# Reading an antibody's interface with FlbD

The surface this antibody covers on FlbD, a flagellar protein from Bacillales, is mostly strands and loops, with a helix at one edge. Hydrophobic side chains lie among charged and polar ones, and a stretch of backbone is open to hydrogen bonding.

Target sequence: MIKVTRLNGKCFHINALYIDTVESLPDTTITFTNNKKIVVLEKEEEMVEAIIQFYRTVNILGFRNDVEEGT

Starting antibody Fv: VH: QITLKESGPTLVKPTQTLTLTCSFSGFSDPKDIGNIGWIRQPPGKALEWLALIDYKDDTYHTTSLKTRLTISKDTSKNQVVLTMTNMDPVDTATYYCARLRYGYTPDDKVADIWGQGTTVTVSS VL: ELVLTQPPSVSAAPGQKVTISCSGSSSDLESSYVSWYQQLPGTAPKLLIYDNDERMSGIPDRFSGSKSGTSATLGITGLQTGDEADYYCGTDDKKLKIGVFGGGTELTVL

The predicted pose of the binder on its target:
Amino acid sequence: MIKVTRLNGKCFHINALYIDTVESLPDTTITFTNNKKIVVLEKEEEMVEAIIQFYRTVNILGFRNDVEEGT
Amino acid sequence: QITLKESGPTLVKPTQTLTLTCSFSGFSDPKDIGNIGWIRQPPGKALEWLALIDYKDDTYHTTSLKTRLTISKDTSKNQVVLTMTNMDPVDTATYYCARLRYGYTPDDKVADIWGQGTTVTVSS
Amino acid sequence: ELVLTQPPSVSAAPGQKVTISCSGSSSDLESSYVSWYQQLPGTAPKLLIYDNDERMSGIPDRFSGSKSGTSATLGITGLQTGDEADYYCGTDDKKLKIGVFGGGTELTVL
């Protein structure tokens, strides 16, 4: 879950597993895999970082092994 | 904080063209301006939408004034310009520019920042 | 083509409640979001409520909004003399892609 912010400063949470795109149009617009769109106050770069952290957390819980080899 | 200020003539004669400028300041990224609209209010009367220029520079106008209105953006000067031709005494009003933000979805625009307004009188 | 209709005026005593209605002329308002603006005498309008019922930051919770069908309502409780203003509902006209305002409601606190 990622915390995002409405125009009035109130926060809510979204499931980053379902995020398809994040674009500045000019406000940050999140498109979900079902084509719904929402607008948030976080800048595009902040959203990308939050999504990266979400996936790091999921990987820690979900699978883990791996990167060992570099070939 | 972002601010808007309208400027232009306060007195215009009938048939002349009115040009109003909306100047913005207080932002670090020009993209933060987004969408700009113009609204007017005749003395003692309701607010009336006139025109909008969006973040892609597409323009939209109220149907009744579409042939008289032109709206353009000069990003290098942080300005939006409204031009209204063939002015008439009924066009006497306070003219506001406003910044539009999105609500929950991109289909809902709201005027969250307004200029102080400029009063234009059209008199012979 | 979408017209928003408001009562021309409402009044009530300090401490009381009022509601201001905003009725749409077509079913387009059912799928639209309503916003409310306060215009104090001699000032520019200020956005109070957007998305039908979300207050802007700094707006007291005595201001509330709701929408049902083609009708929206602004509620104000605990009326104060500083609430005397004109109130406008607004929405986007999806065909013109610009805003539409209601005719405005003058609130008097007696």

Antibody residues are marked heavy or light and numbered sequentially along each chain; unmarked residues belong to FlbD. Every structure and outcome here is computed, so treat each as plausible but untested by experiment.

## Heavy R101->M

Heavy R101, in CDR-H3, lies against L7 and forms a salt bridge with D27. What happens with methionine there?

Binding is predicted to weaken sharply, and no reliable pose emerges. Methionine offers a long hydrophobic chain but no charge, so the salt bridge probably matters.

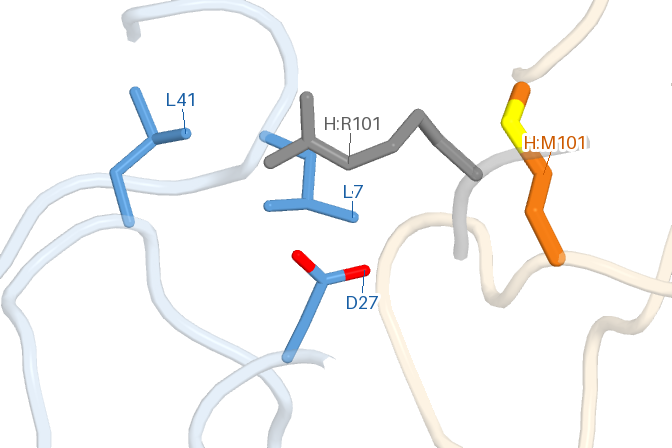
Heavy R101->M, with the old side chain gray, the new one orange, and target L7, D27 and L41 blue. These views use one predicted model apiece and draw its polar contacts as dashes; the text follows the consensus of the predictions, so the two can differ.

## Heavy G34->V

Heavy G34, in CDR-H1, just grazes P26. What does valine do?

Predicted binding is about the same. Valine rests against P26, but the added contact apparently gains little, and glycine stays.

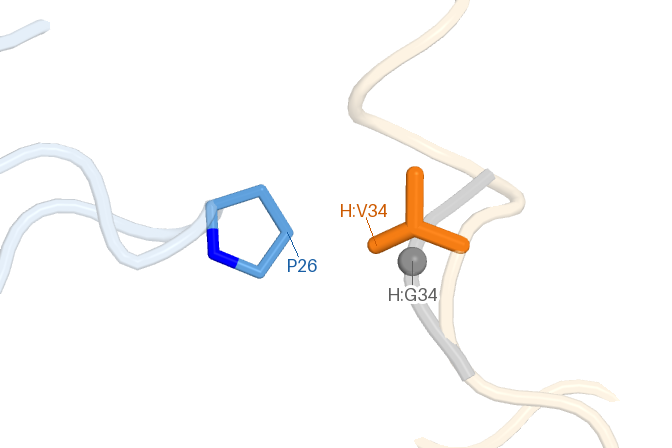
Heavy G34->V beside target P26.

## Heavy Y55->W + heavy R101->L

Heavy Y55, in CDR-H2, covers L25 and P26, while heavy R101 meets L7 and D27. How do a larger ring and a leucine fare?

They are predicted to impair binding severely, leaving the pose uncertain. Losing arginine could suffice, judging by the first round, so tryptophan's effect is unknown.

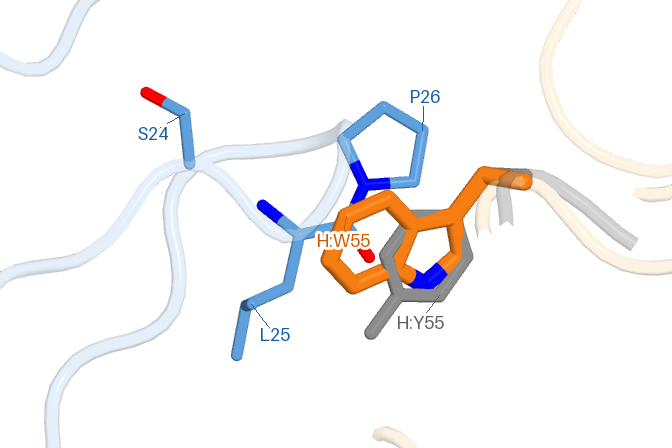
Heavy Y55->W with target S24, L25 and P26.

## Heavy P106->D + light E54->W

Heavy P106 sits against K37 and V39; light E54, in CDR-L2, hydrogen-bonds to N8 and pairs with K10. What follows from aspartate and tryptophan?

Binding is predicted to weaken greatly, with no dependable pose. Losing either proline's packing or glutamate's polar contacts could be responsible.

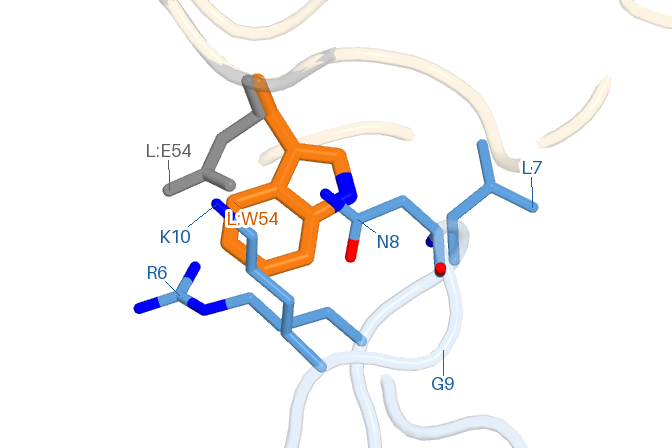
Light E54->W, laid onto the earlier pose, with target R6, N8 and K10.

## Heavy D112->Y

Heavy D112, in CDR-H3, only brushes L7. How does tyrosine compare?

It is predicted to impair binding greatly, and the complex cannot be placed with confidence. So faint an original contact does not explain this.

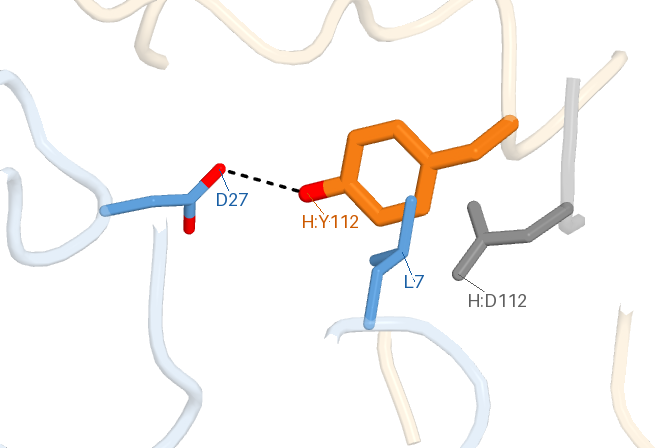
Heavy D112->Y with target L7 and D27.

## Heavy Y102->N

Heavy Y102, in CDR-H3, leans on D27 and V39. What if it becomes a small, polar asparagine?

Predicted binding holds steady, and the change is not kept. Asparagine still touches V39, and its backbone bonds to D27. Heavy P106 also reaches T29, and light D51 pairs with R6. The ring seems dispensable.

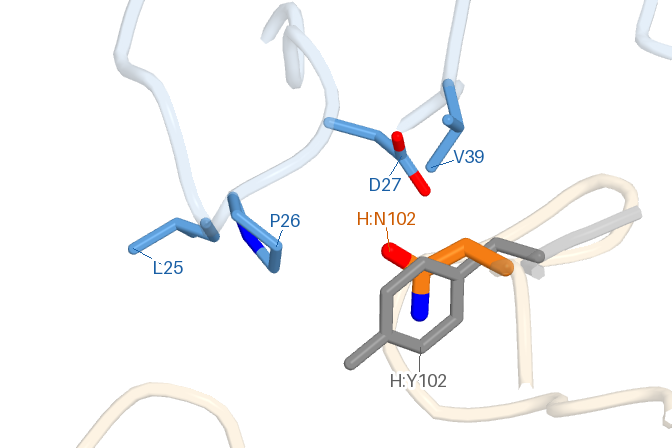
Heavy Y102->N with target L25, P26, D27 and V39.

## Heavy Y102->K + light R55->N

Heavy Y102 contacts D27 and V39; light R55, in CDR-L2, bonds through its backbone to N8 and lies near the positive K10. What do lysine and asparagine bring?

Together they are predicted to strengthen binding, giving the best design so far. Lysine keeps the V39 contact, hydrogen-bonds to the backbone of L25, and bonds to D27 through its own backbone. Asparagine retains the N8 bond without placing a like charge near K10. Either change, or both, may account for the gain.

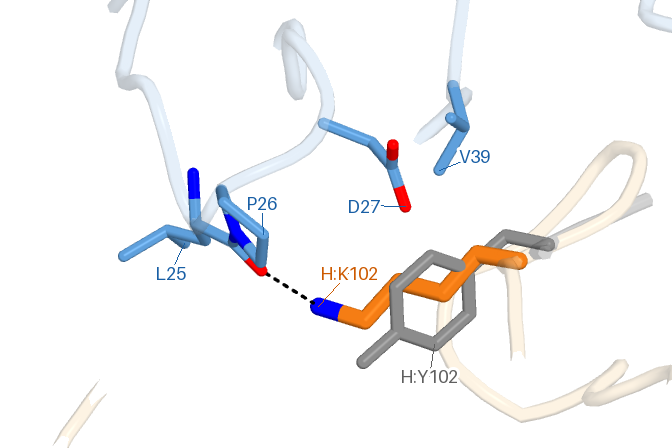
Heavy Y102->K with target L25, P26, D27 and V39.

## Heavy D112->S

Heavy D112 makes only glancing contact with L7. What about a small serine?

This is predicted to weaken binding drastically, with no trustworthy pose. Bulk alone therefore seems unlikely to explain the tyrosine result; perhaps aspartate supports the loop's shape.

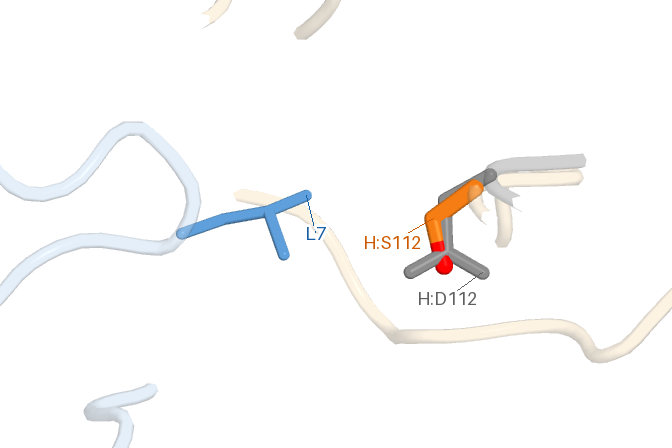
Heavy D112->S beside target L7.

## Heavy R101->N + heavy Y104->F

Heavy R101 meets L7 and D27. Heavy Y104 nestles against R6, F12 and I38 and pairs backbone to backbone with V39. How do asparagine and phenylalanine perform?

The pair is predicted to impair binding severely, and the pose is unresolved. Phenylalanine keeps the ring, making the lost arginine the likelier cause, though this round cannot separate them.

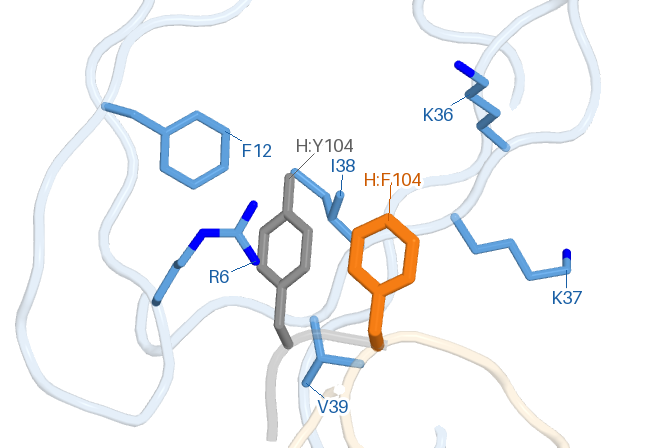
Heavy Y104->F with target R6, F12, I38 and V39.

## Heavy K102->W

Heavy K102 hydrogen-bonds with L25 and D27 and touches V39. What does tryptophan make of this site?

It is predicted to weaken binding. The ring lies against D27 and V39, but both hydrogen bonds disappear, a plausible cause. Heavy Y104 also loses R6, while light Y50 gains a bond to the L7 backbone.

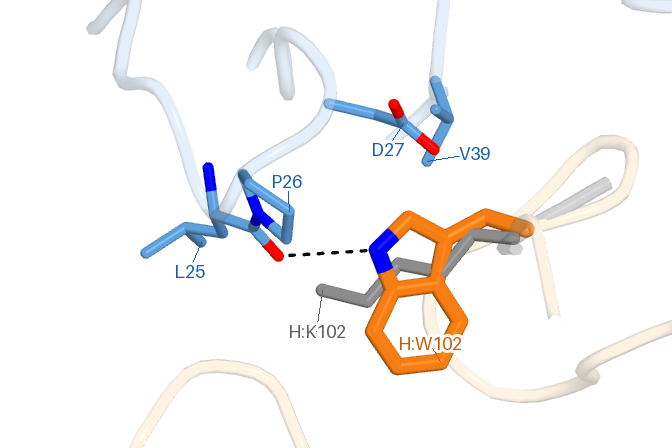
Heavy K102->W with target L25, P26, D27 and V39.

## Heavy P30->A

Heavy P30, in CDR-H1, has no lasting contact with FlbD. Does alanine make a difference?

Predicted binding is essentially unchanged. Alanine finds no steady partner either, and proline stays.

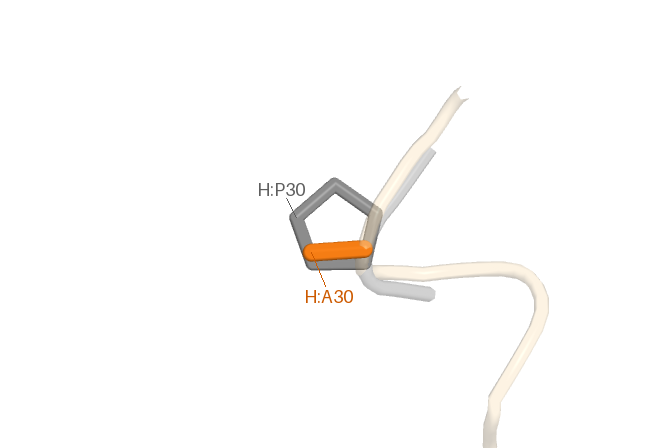
Heavy P30->A, with no target residue close enough to draw.

## Heavy D108->S

Heavy D108, in CDR-H3, also lacks a steady target contact. Does serine make a difference?

It is predicted to improve binding and joins the best design so far. Serine makes no stable contact itself, but heavy K31 now rests on S24. The effect may be indirect, through loop shape or charge; the contacts do not settle it.

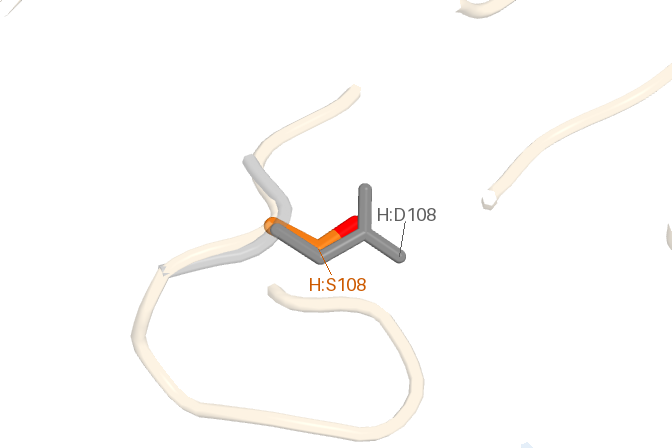
Heavy D108->S, with no target residue close enough to draw.

## Heavy Y104->E

Heavy Y104 now lies against F12 and I38, its backbone paired with V39. What happens when glutamate replaces it?

Binding is predicted to stay much the same, and tyrosine is retained. Glutamate preserves the backbone bond and trades the ring's contacts for packing and a salt bridge with R6. Elsewhere, heavy D29 loses its salt bridge to K43, heavy K31 its contact with S24, and light Y50 a bond to N8. Gains and losses may cancel.

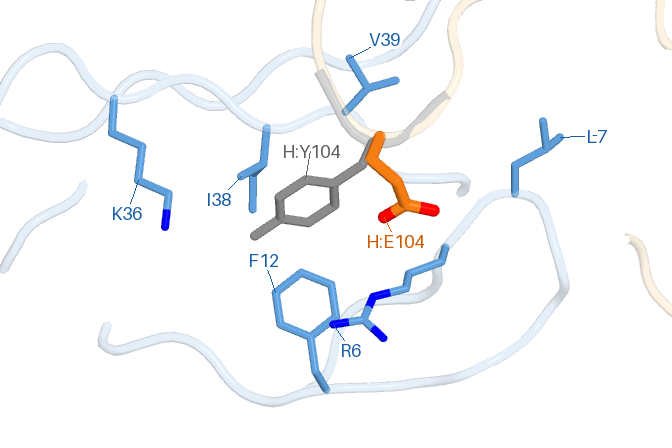
Heavy Y104->E with target R6, F12, I38 and V39.

## Heavy T105->I + light E54->D

Heavy T105 skims K37 and V39; light E54 now pairs with R6 and K10 and bonds to N8. What do isoleucine and a shorter acid do?

They are predicted to impair binding. Isoleucine only grazes V39, and aspartate holds no steady contact. Heavy K31 also loses S24, and light Y50 a bond to N8. The acid's shorter reach is a likely cause, though it is not tested alone.

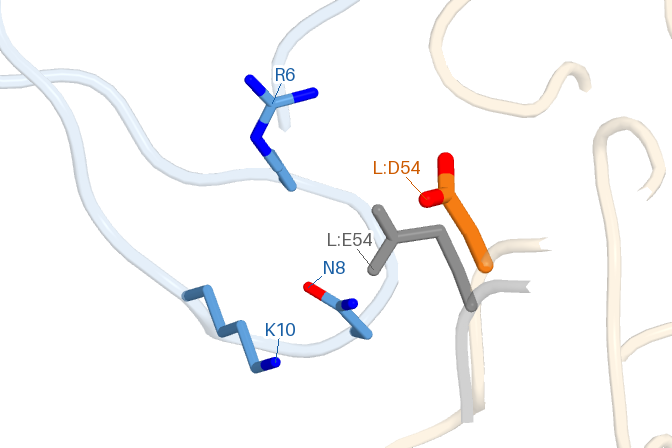
Light E54->D with target R6, N8 and K10.

## Heavy K102->Y + light N55->R

Heavy K102 engages L25, D27 and V39, and the light N55 backbone bonds to N8. How do the original residues compare, now that heavy S108 is present?

Restoring them is predicted to weaken binding. Tyrosine contacts P26, D27 and V39 and keeps the D27 bond, but loses the one to L25; arginine keeps the N8 bond. The missing bond or arginine's returning charge could be at fault.

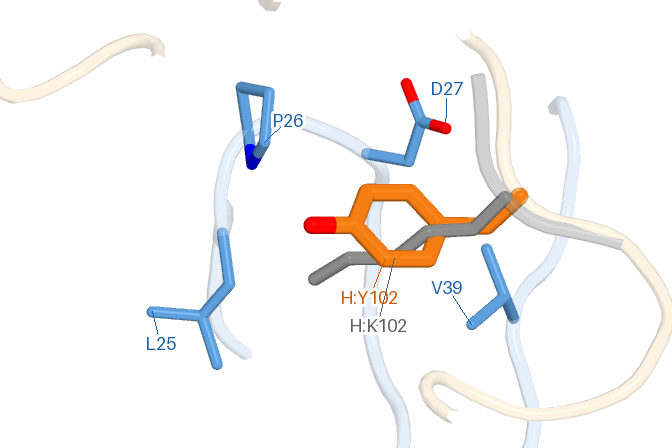
Heavy K102->Y with target L25, P26, D27 and V39.

## Heavy D112->R

Heavy D112 still scarcely reaches L7. What does reversing its charge do?

Arginine is predicted to impair binding greatly, and no convincing pose forms. Aromatic, small and positive replacements all fare alike, suggesting a structural role for aspartate that target contacts do not reveal.

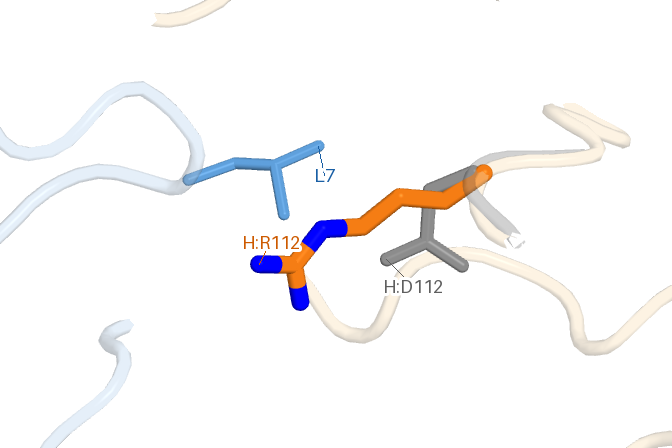
Heavy D112->R, laid onto the earlier pose, beside target L7.

## Heavy K102->W, with heavy S108 present

Heavy K102 retains its L25 and D27 bonds and its V39 contact. How does tryptophan fare in this setting?

Here it is predicted to weaken binding sharply. It again lies on D27 and V39 without either hydrogen bond. Heavy D29 also loses its K43 salt bridge and heavy K31 its S24 contact, which may explain the larger penalty.

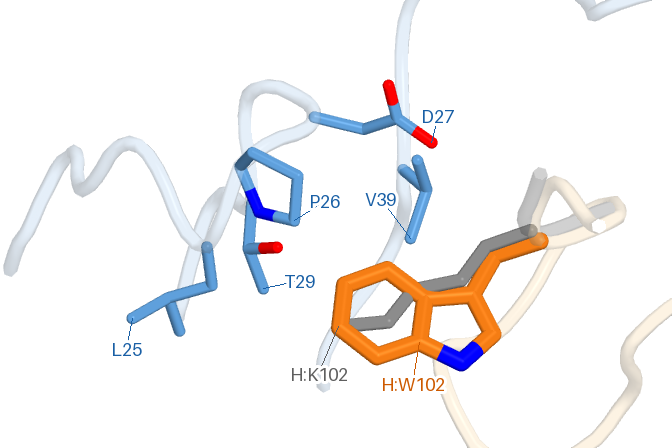
Heavy K102->W with target L25, P26, D27, T29 and V39.

## Heavy K31->R

Heavy K31, in CDR-H1, rests against S24. What comes of exchanging one positive side chain for another?

Arginine is predicted to strengthen binding and is kept. It hydrogen-bonds to S24, lies against P26 and forms a salt bridge with E45, while heavy K102 gains packing against D27. Its broad guanidinium group probably engages partners that lysine's single amine cannot reach together.

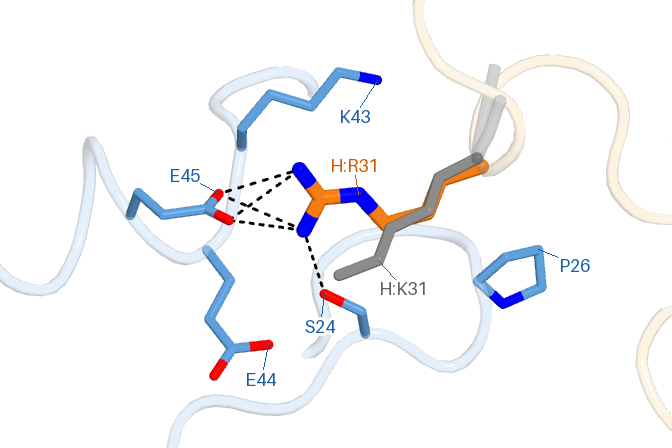
Heavy K31->R with target S24, P26 and E45.

## What FlbD wants from a binder

The best design overall carries heavy K31->R + heavy Y102->K + heavy D108->S + light R55->N. Together these are predicted to improve binding greatly over the start, with a confidently modelled interface.

Final sequence: VH: QITLKESGPTLVKPTQTLTLTCSFSGFSDPRDIGNIGWIRQPPGKALEWLALIDYKDDTYHTTSLKTRLTISKDTSKNQVVLTMTNMDPVDTATYYCARLRKGYTPDSKVADIWGQGTTVTVSS VL: ELVLTQPPSVSAAPGQKVTISCSGSSSDLESSYVSWYQQLPGTAPKLLIYDNDENMSGIPDRFSGSKSGTSATLGITGLQTGDEADYYCGTDDKKLKIGVFGGGTELTVL

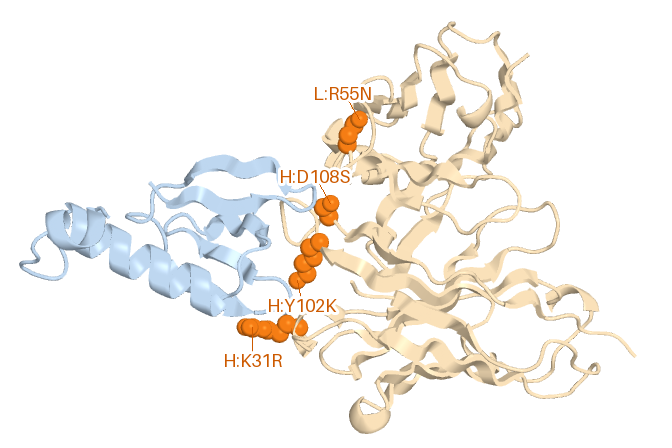
The final complex, with the target pale blue, the binder pale orange and the changed side chains as orange spheres.

The predictions favor an interface centered on CDR-H3, with arginine at heavy 101 pairing with D27 and lysine at heavy 102 reaching the L25 backbone. Heavy 104 pairs with the V39 backbone and accepts tyrosine or glutamate. Heavy Y55 covers L25 and P26, and heavy P106 covers K37 and V39. In CDR-H1, arginine at heavy 31 links S24, P26 and E45, while heavy D32 pairs with K43.

Along the target's R6 to K10 stretch, they favor a full-length glutamate at light 54 and a neutral asparagine at light 55, though both preferences come from paired changes. Light Y50 and light M56 cover L7. Away from close contact, they favor serine at heavy 108 and aspartate at heavy 112.

The changes to avoid, by these predictions, are removing the charge at heavy 101, placing tryptophan at heavy 102, and replacing heavy D112, however little it seems to touch.